Designing a small helical binder for a zinc ribbon domain-containing protein

The site on this target posed a problem of mixed chemistry. Its helices presented leucine, isoleucine, methionine and alanine close beside arginine and lysine, so a binder had to cover a greasy surface while accommodating positive charges. The target was a C4-type zinc ribbon domain-containing protein from an unclassified member of the Verrucomicrobiota, and the sequence used may be just one domain of it. Every structure and binding outcome here was a computed prediction, not an experimental measurement.

Target sequence: MSTIVNDLFALQQILARGDSAPAAKMALIQPLRERVPPAILAHFLRSLACGRRGVSLVRHGVCSECHIRVARATIHSLARPTDLHLCESCGAFLMLAPEEMPEAVPAPTPLAPAGPRRRGRPATLVVA

Starting binder, 79 residues: SEEERERKIARIRAAAERQIEDIEFFEEQIRRGGDPEKLKLIMALQLMVFEDMVKEYPEEFRDLAEEFRRRFREFMRRN

In silico complex, binder last:
Amino acid sequence: MSTIVNDLFALQQILARGDSAPAAKMALIQPLRERVPPAILAHFLRSLACGRRGVSLVRHGVCSECHIRVARATIHSLARPTDLHLCESCGAFLMLAPEEMPEAVPAPTPLAPAGPRRRGRPATLVVA
Amino acid sequence: SEEERERKIARIRAAAERQIEDIEFFEEQIRRGGDPEKLKLIMALQLMVFEDMVKEYPEEFRDLAEEFRRRFREFMRRN
């Protein structure tokens, strides 16, 4: 169940280390590289060459690389590791920070008349 | 089929030519103060990605691969 974005994040961490010889880094990189499609990897590496992160953690609804808000539908999709998402502003691959994983509890309560004894359960919402 | 083959080769050629163009981009990042050790490692990975892309059609990409390897060696020598 490893996802491409998790592999890219691991690659990014290895490449950021200053404490390993290049050959040791390459040995750790090889199995991860083989799992990532070449076109995706090329895009990721170009971002790193720009001095940017190739994978950006989303915290508080914001891309941590460019600090621009990420659409709520995209954030919900990040909680389910099925698709790759790019930040529309900086092009980094988006990954939801582990501490930001949402609860299964649905979105805000629908508008309803105020009534102390008539408060209902939150309506079930489709996560987008 | 011959149409499918040509379409695949054209896609790979476009991507490969972009990677050769990116060598100058990496040189610019070093000139702008980027870490040469890190950028050289990333460039080595770009070469590996390039080789993986073109290995299915070695005759079709022989000249591009030789060009990339030559520019890669120059990049490593300079930086």

The binder began with two helices against the target. Its first helix lay along the target's R46, A49 and C50, while its second crossed the nonpolar patch around the target's L15, M26, I29 and L45 and continued to R33 and P38. Each round mutated the incumbent, the best binder so far, and compared the result with it.

Round 1 made Q19→M and Q29→R in the binder's first helix, and their joint effect was to boost predicted binding. Q19 had only grazed the target's A42, whereas methionine settled against it. Q29 had brushed the target's A49 and C50, whereas arginine hydrogen-bonded to the backbone of target L48 and lay against G51. Binder L39 lost contact with target A49. A nonpolar partner for alanine and a long donor for exposed backbone both made chemical sense, but neither could be credited alone. Both mutations were carried forward.

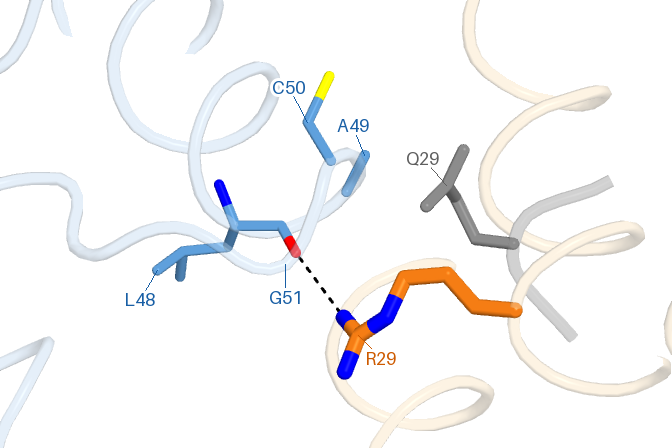
Binder Q29→R beside target L48, A49, C50 and G51, with the old side chain gray, the new one orange and the target's residues blue. Dashes in these pictures mark polar contacts in a single prediction; the text counts only contacts that most of the models share.

In round 2, the prediction for V49→T in the second helix was a gain. Valine had touched the target's P38, L41, A42 and L45, and threonine kept only P38 and L41. Threonine has nearly the shape of valine, with a hydroxyl replacing a methyl, but no new hydrogen bond appeared, and the contacts did not explain the improvement. T49 joined the incumbent.

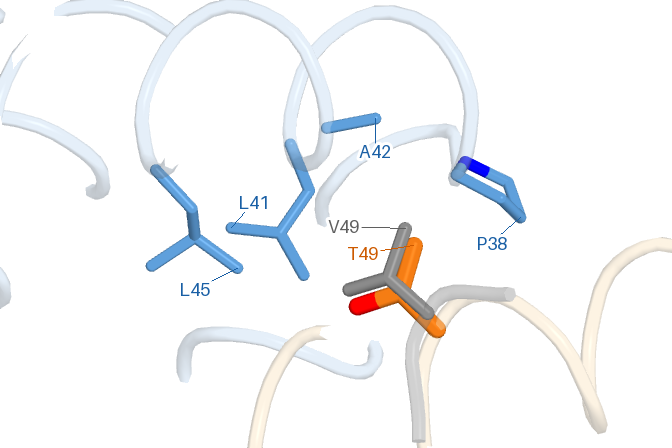
Binder V49→T with target P38, L41, A42 and L45.

Round 3 tried L45→V in the second helix, which hurt predicted binding. The binder's leucine had reached the target's L15, M26, I29 and L45, in the middle of the nonpolar patch. Valine retained only I29 and L45, although neighboring binder residues picked up contacts. Valine branches close to the backbone and is less comfortable in a helix than leucine, which may have mattered here. Leucine stayed.

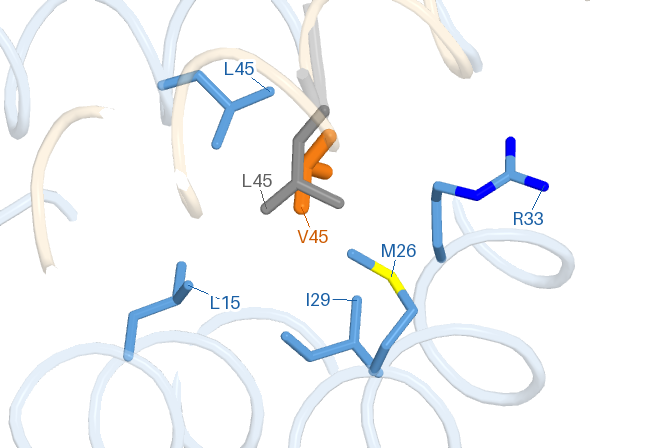
Binder L45→V among target L15, M26, I29, R33 and L45.

Round 4 paired F25→I in the first helix with L41→S in the second, and predicted affinity was essentially unaltered. Isoleucine kept the phenylalanine's contact with target C50 and added A49. Serine gave up the leucine's packing against target L15 and K25 but hydrogen-bonded to K25. With other contacts shifting too, gains and losses may have canceled. Neither mutation was kept.

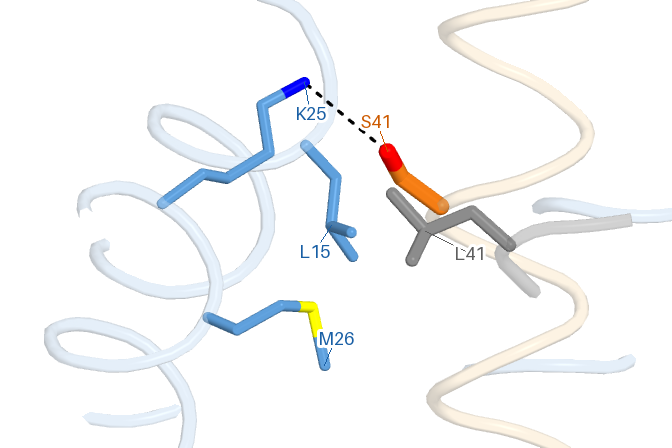
Binder L41→S near target L15, K25 and M26.

Next to the incumbent, the L45→R variant of round 5 was predicted to bind far worse. It could not be placed reliably on the target, so there were no new contacts to read. The likely trouble was a charged group where the binder's leucine had met target L15, M26, I29 and L45. Burying a charge strips away its water, and this patch offered no acidic partner in return. The mutation was dropped.

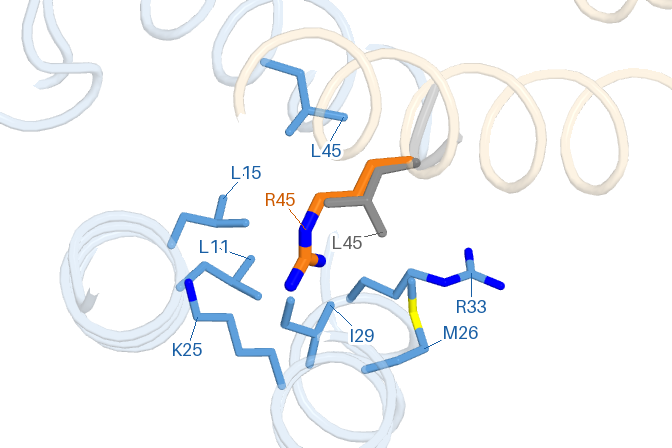
Binder L45→R, laid onto the incumbent's pose, among target L11, L15, M26, I29, R33 and L45.

What F26→W and R29→K did together in round 6 was to reduce predicted binding sharply. In the first helix, tryptophan kept the phenylalanine's contact with target A49 and extended to L48. The binder's R29, which in the incumbent hydrogen-bonded to the backbone of target A49 and rested on C50, became a lysine that merely skimmed A49 and G51. The larger ring may have crowded this spot, or lysine may have been a poor substitute, but the pair could not be separated. Both were discarded.

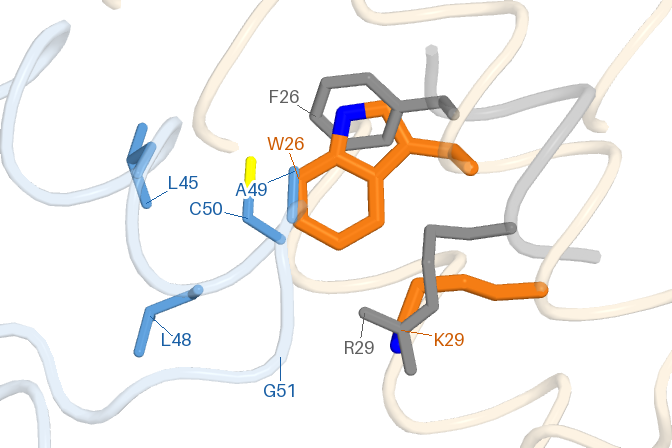
Binder R29→K and F26→W with target L45, L48, A49, C50 and G51.

For M53→V, further along the second helix, round 7 predicted a large loss. Both side chains touched target P38, so the contacts did not account for it. Possibly the long, flexible methionine fitted the proline ring, or supported its own helix, in a way that a short branched residue could not. Methionine stayed.

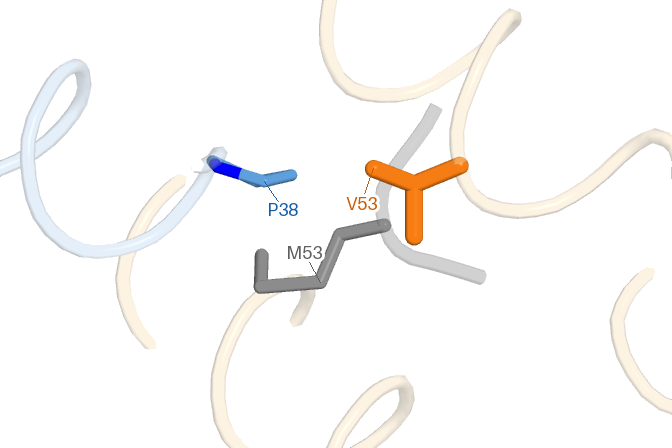
Binder M53→V next to target P38.

Round 8 introduced I42→R in the second helix, and it weakened predicted binding. Isoleucine had lain against the target's L45 and L48. Arginine kept L48 and hydrogen-bonded to its backbone but lost L45, while the binder's L45 and Q46 also lost nonpolar contacts. The new bond, and another from binder K38 to the backbone of target A16, apparently did not repay the disturbed packing. The incumbent stood.

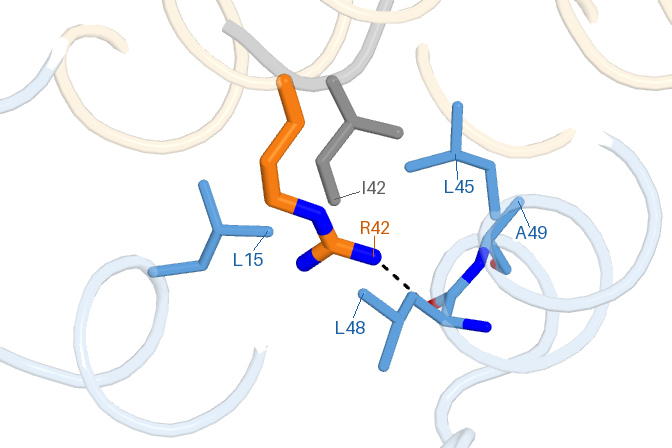
Binder I42→R with target L15, L45, L48 and A49.

Predicted affinity in round 9, with M48→R in the second helix, was about the same. Methionine had rested on the target's M26 and R33. Arginine instead hydrogen-bonded to target Q30 while sitting close to the like charge of R33, and binder Q46 gained a bond to the backbone of target A42. At this more polar margin, the new bonds may have offset the repulsion and lost packing. The mutation was not adopted.

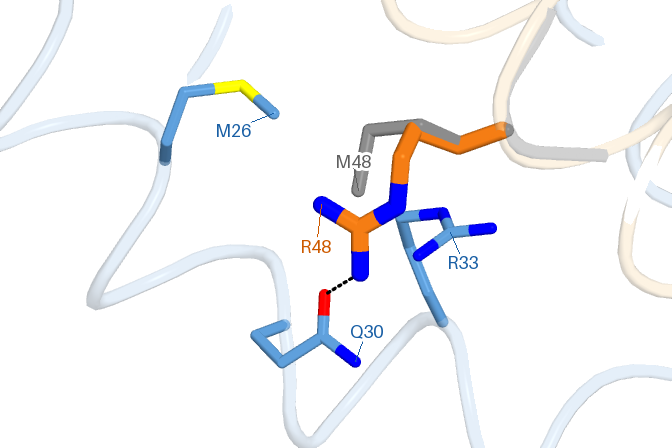
Binder M48→R near target M26, Q30 and R33.

Round 10 combined F26→I and R29→V in the first helix, and the variant was expected to bind about as well as the incumbent. Isoleucine touched target A49 as phenylalanine had. Valine lost the arginine's backbone hydrogen bond and its contact with target C50, keeping only a glancing touch on A49. Either that bond was worth little, or the smaller residue at binder position 26 compensated for it. Neither mutation was retained.

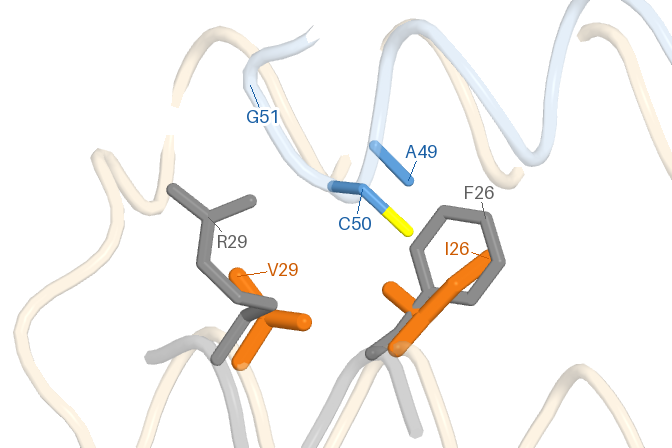
Binder R29→V and F26→I beside target A49, C50 and G51.

In round 11, L45→A left predicted binding roughly as it was. Of the leucine's partners, alanine reached only the target's L45, while binder L41 shifted from target L15 to P22 and M26. Since alanine was tolerated where the larger valine was not, lost bulk alone could not explain round 3. Alanine's strong preference for helices, together with repacking nearby, may have made the difference. Leucine remained in place.

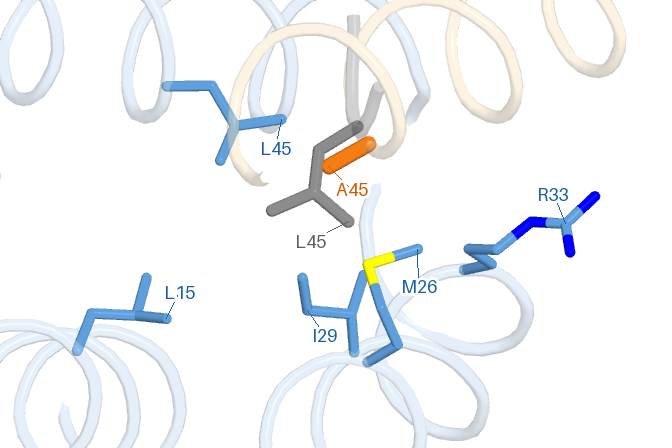
Binder L45→A among target L15, M26, I29, R33 and L45.

The forecast for D52→G in round 12 was a large loss. The aspartate, in the second helix, had formed a salt bridge with target R33, and glycine made no lasting contact. This pointed to the value of the charge pair, although glycine also loosens helices and could have cost something that way. The aspartate was kept.

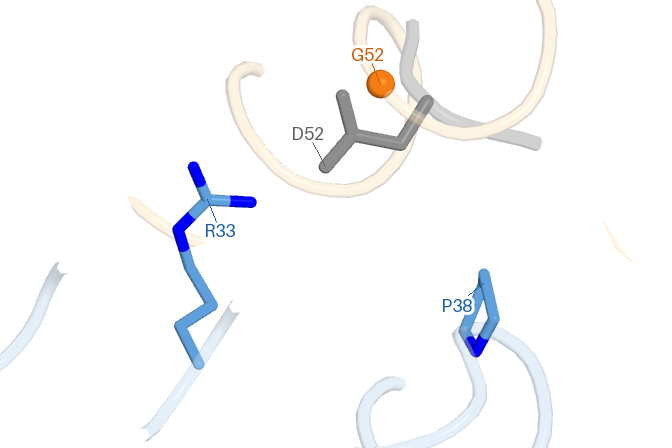
Binder D52→G with target R33 and P38.

Round 13 tested F25→R in the first helix, which made little difference to predicted binding. Arginine still lay against target C50, as phenylalanine had, but brought its charge near target R46. Binder D22 lost its packing against R46, while binder R18 gained some. The position seemed permissive, perhaps because a charged tip could stay in water at this edge. The incumbent was unchanged.

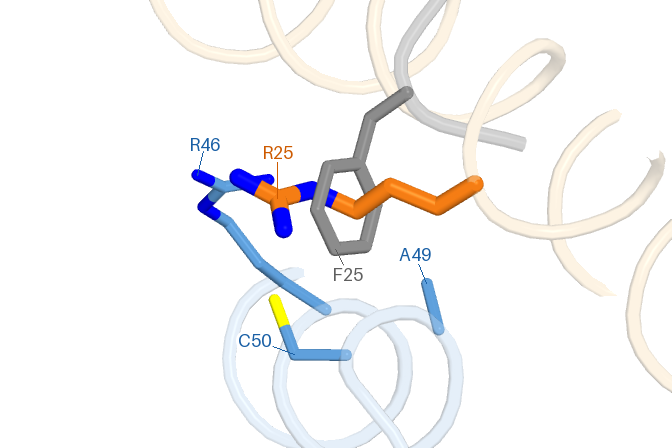
Binder F25→R near target R46, A49 and C50.

With L39→Y and D52→T in the second helix, predicted affinity in round 14 was compromised. Leucine had touched target A49 in the incumbent, whereas tyrosine only brushed L48. Threonine rested on target P38 but lacked the salt bridge to R33, and binder R29 lost its hold on target A49 and C50. The result agreed with round 12 in suggesting a need for the acid, though tyrosine may have shared the blame. Both mutations were set aside.

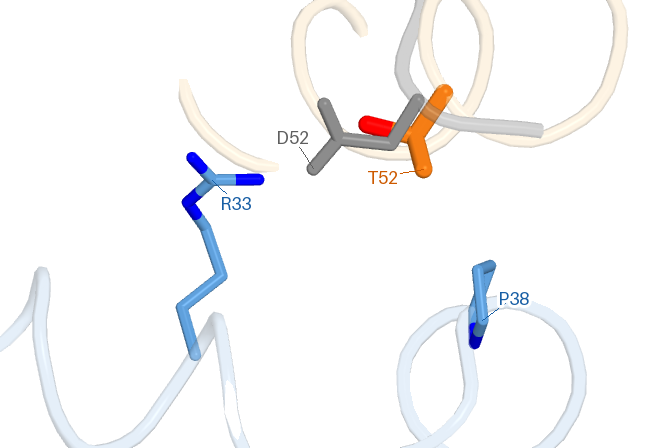
Binder D52→T with target R33 and P38.

Round 15 made E24→D in the first helix and Q46→I in the second, and the variant was predicted to bind far worse than the incumbent. Neither acid at binder position 24 held any contact with the target, and isoleucine touched target L45 just as glutamine had. The contacts therefore offered no explanation. Aspartate may have weakened its helix, or isoleucine may have suited the spot poorly, with its branched shape and no polar tip. Neither was carried forward.

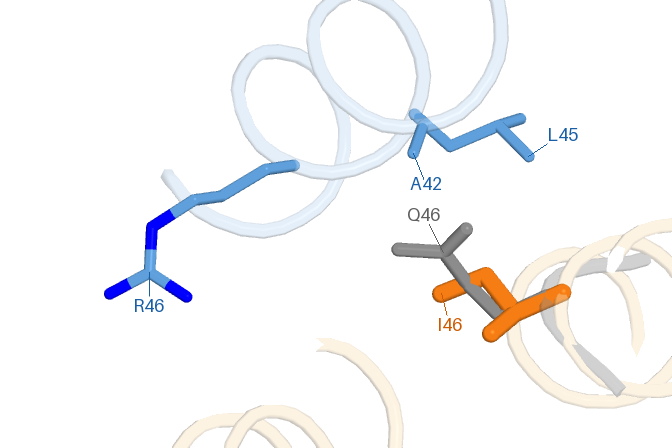
Binder Q46→I beside target A42, L45 and R46.

Together, D22→K and L45→K in round 16 cut predicted binding severely, leaving no trustworthy arrangement of the complex. In the first helix, lysine replaced the salt-bridge partner of target R46 with a like charge. In the second, it put a charge where leucine had met the nonpolar patch. The latter echoed round 5 and might have sufficed, so the worth of binder D22 remained uncertain. Both were rejected.

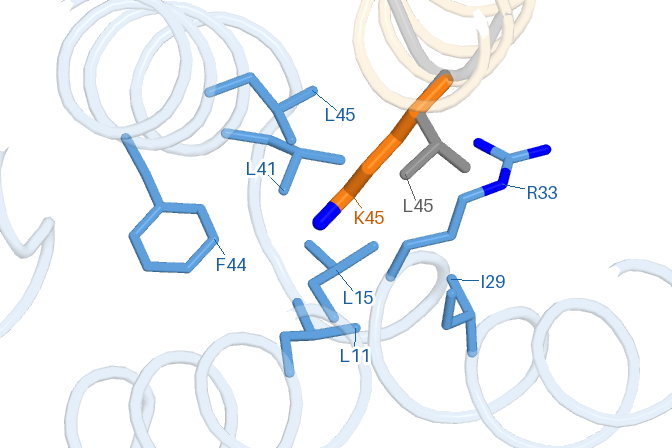
Binder L45→K, laid onto the incumbent's pose, among target L11, L15, I29, R33, L41 and L45.

For I42→V in round 17, the prediction was no real change. Valine kept the isoleucine's contact with target L45 but no longer reached L48, and binder R29 lost its backbone bond while gaining contact with target G51. Set beside round 8, this suggested that staying nonpolar mattered more here than exact size. Isoleucine stayed.

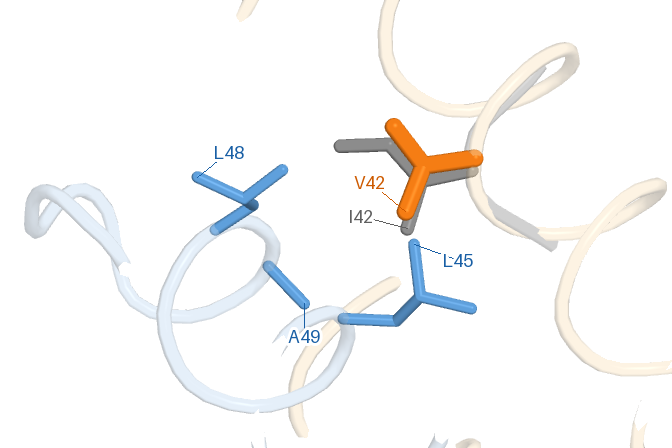
Binder I42→V with target L45, L48 and A49.

Round 18 brought L41→H in the second helix, which did little to predicted binding. Leucine's packing against target L15 and K25 gave way to faint contacts with those residues and with M26 and I29. Binder Q46 gained a bond to the backbone of target A42, and binder L45 lost target I29. As with serine in round 4, a polar residue seemed acceptable at this rim of the patch. It was not adopted.

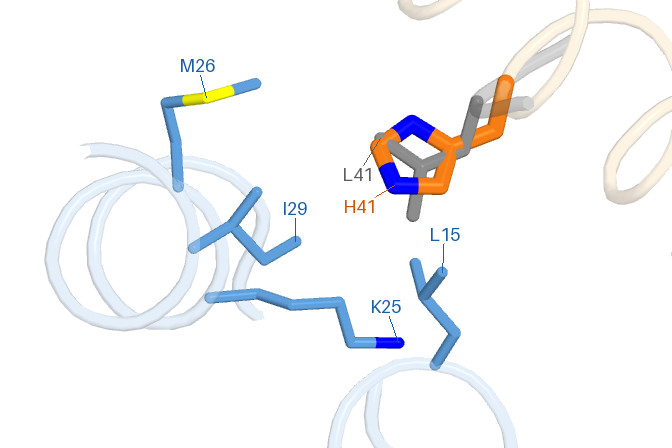
Binder L41→H near target L15, K25, M26 and I29.

In round 19, predicted affinity with F26→V in the first helix was improved. Valine touched target A49 just as phenylalanine had, and the differences lay nearby. Binder R18 gained a backbone hydrogen bond with target R46, and binder R29 moved its bond from the backbone of target A49 to that of L48 and reached G51, although binder I42 lost target L45. A smaller side chain may have let the helix seat better, a reading compatible with the paired isoleucine and tryptophan results. V26 entered the incumbent.

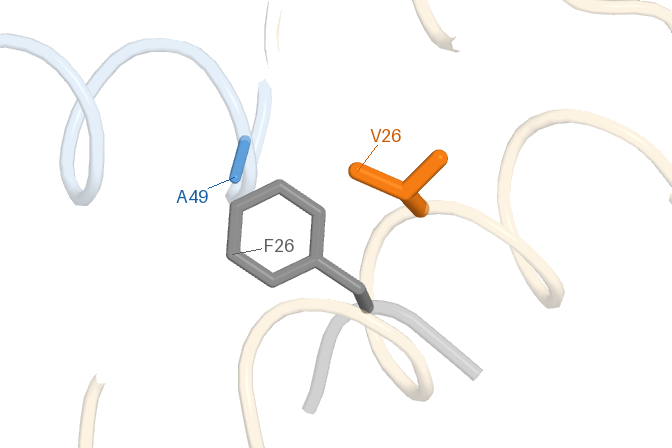
Binder F26→V against target A49.

That variant was the best design overall, carrying Q19→M, F26→V, Q29→R and V49→T. It was predicted to bind far better than the starting binder, and its interface was modelled with confidence.

Final binder: SEEERERKIARIRAAAERMIEDIEFVEERIRRGGDPEKLKLIMALQLMTFEDMVKEYPEEFRDLAEEFRRRFREFMRRN

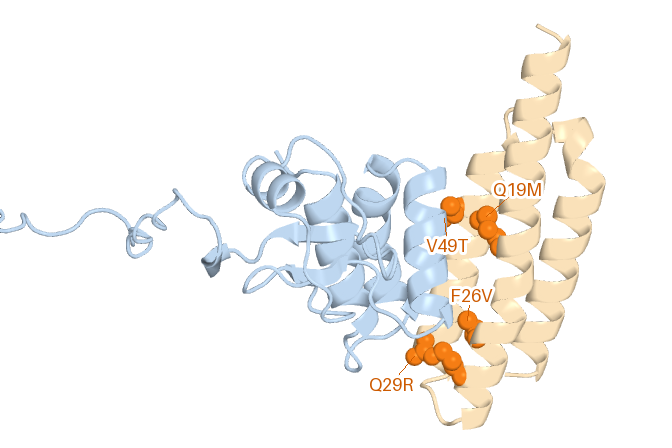
The whole final complex, with the target pale blue, the binder pale orange and the side chains that differ from the start shown as orange spheres.

For this target, the predictions favored a nonpolar center with polar partners around it. In the binder's second helix, that meant leucine at 45 against target L15, M26, I29 and L45, with alanine tolerated, and isoleucine or valine at 42. Toward target R33 and P38, they favored threonine at binder position 49, aspartate at 52 for the salt bridge and methionine at 53. Glutamine at binder 46, which finally bonded to the backbone of target A42, was worth keeping, though never tested alone.

In the binder's first helix, the predictions favored a compact nonpolar residue at 26 against target A49. Methionine at 19 and arginine at 29 were supported only as a pair, and aspartate at 22 was a plausible partner for target R46. Binder positions 25, 41 and 48 accepted polar or charged replacements without predicted gain. The changes to avoid were positive charge at binder 42 or 45, valine at 45 or 53, removal of the acid at 52 and, less certainly, a bulkier ring at 26.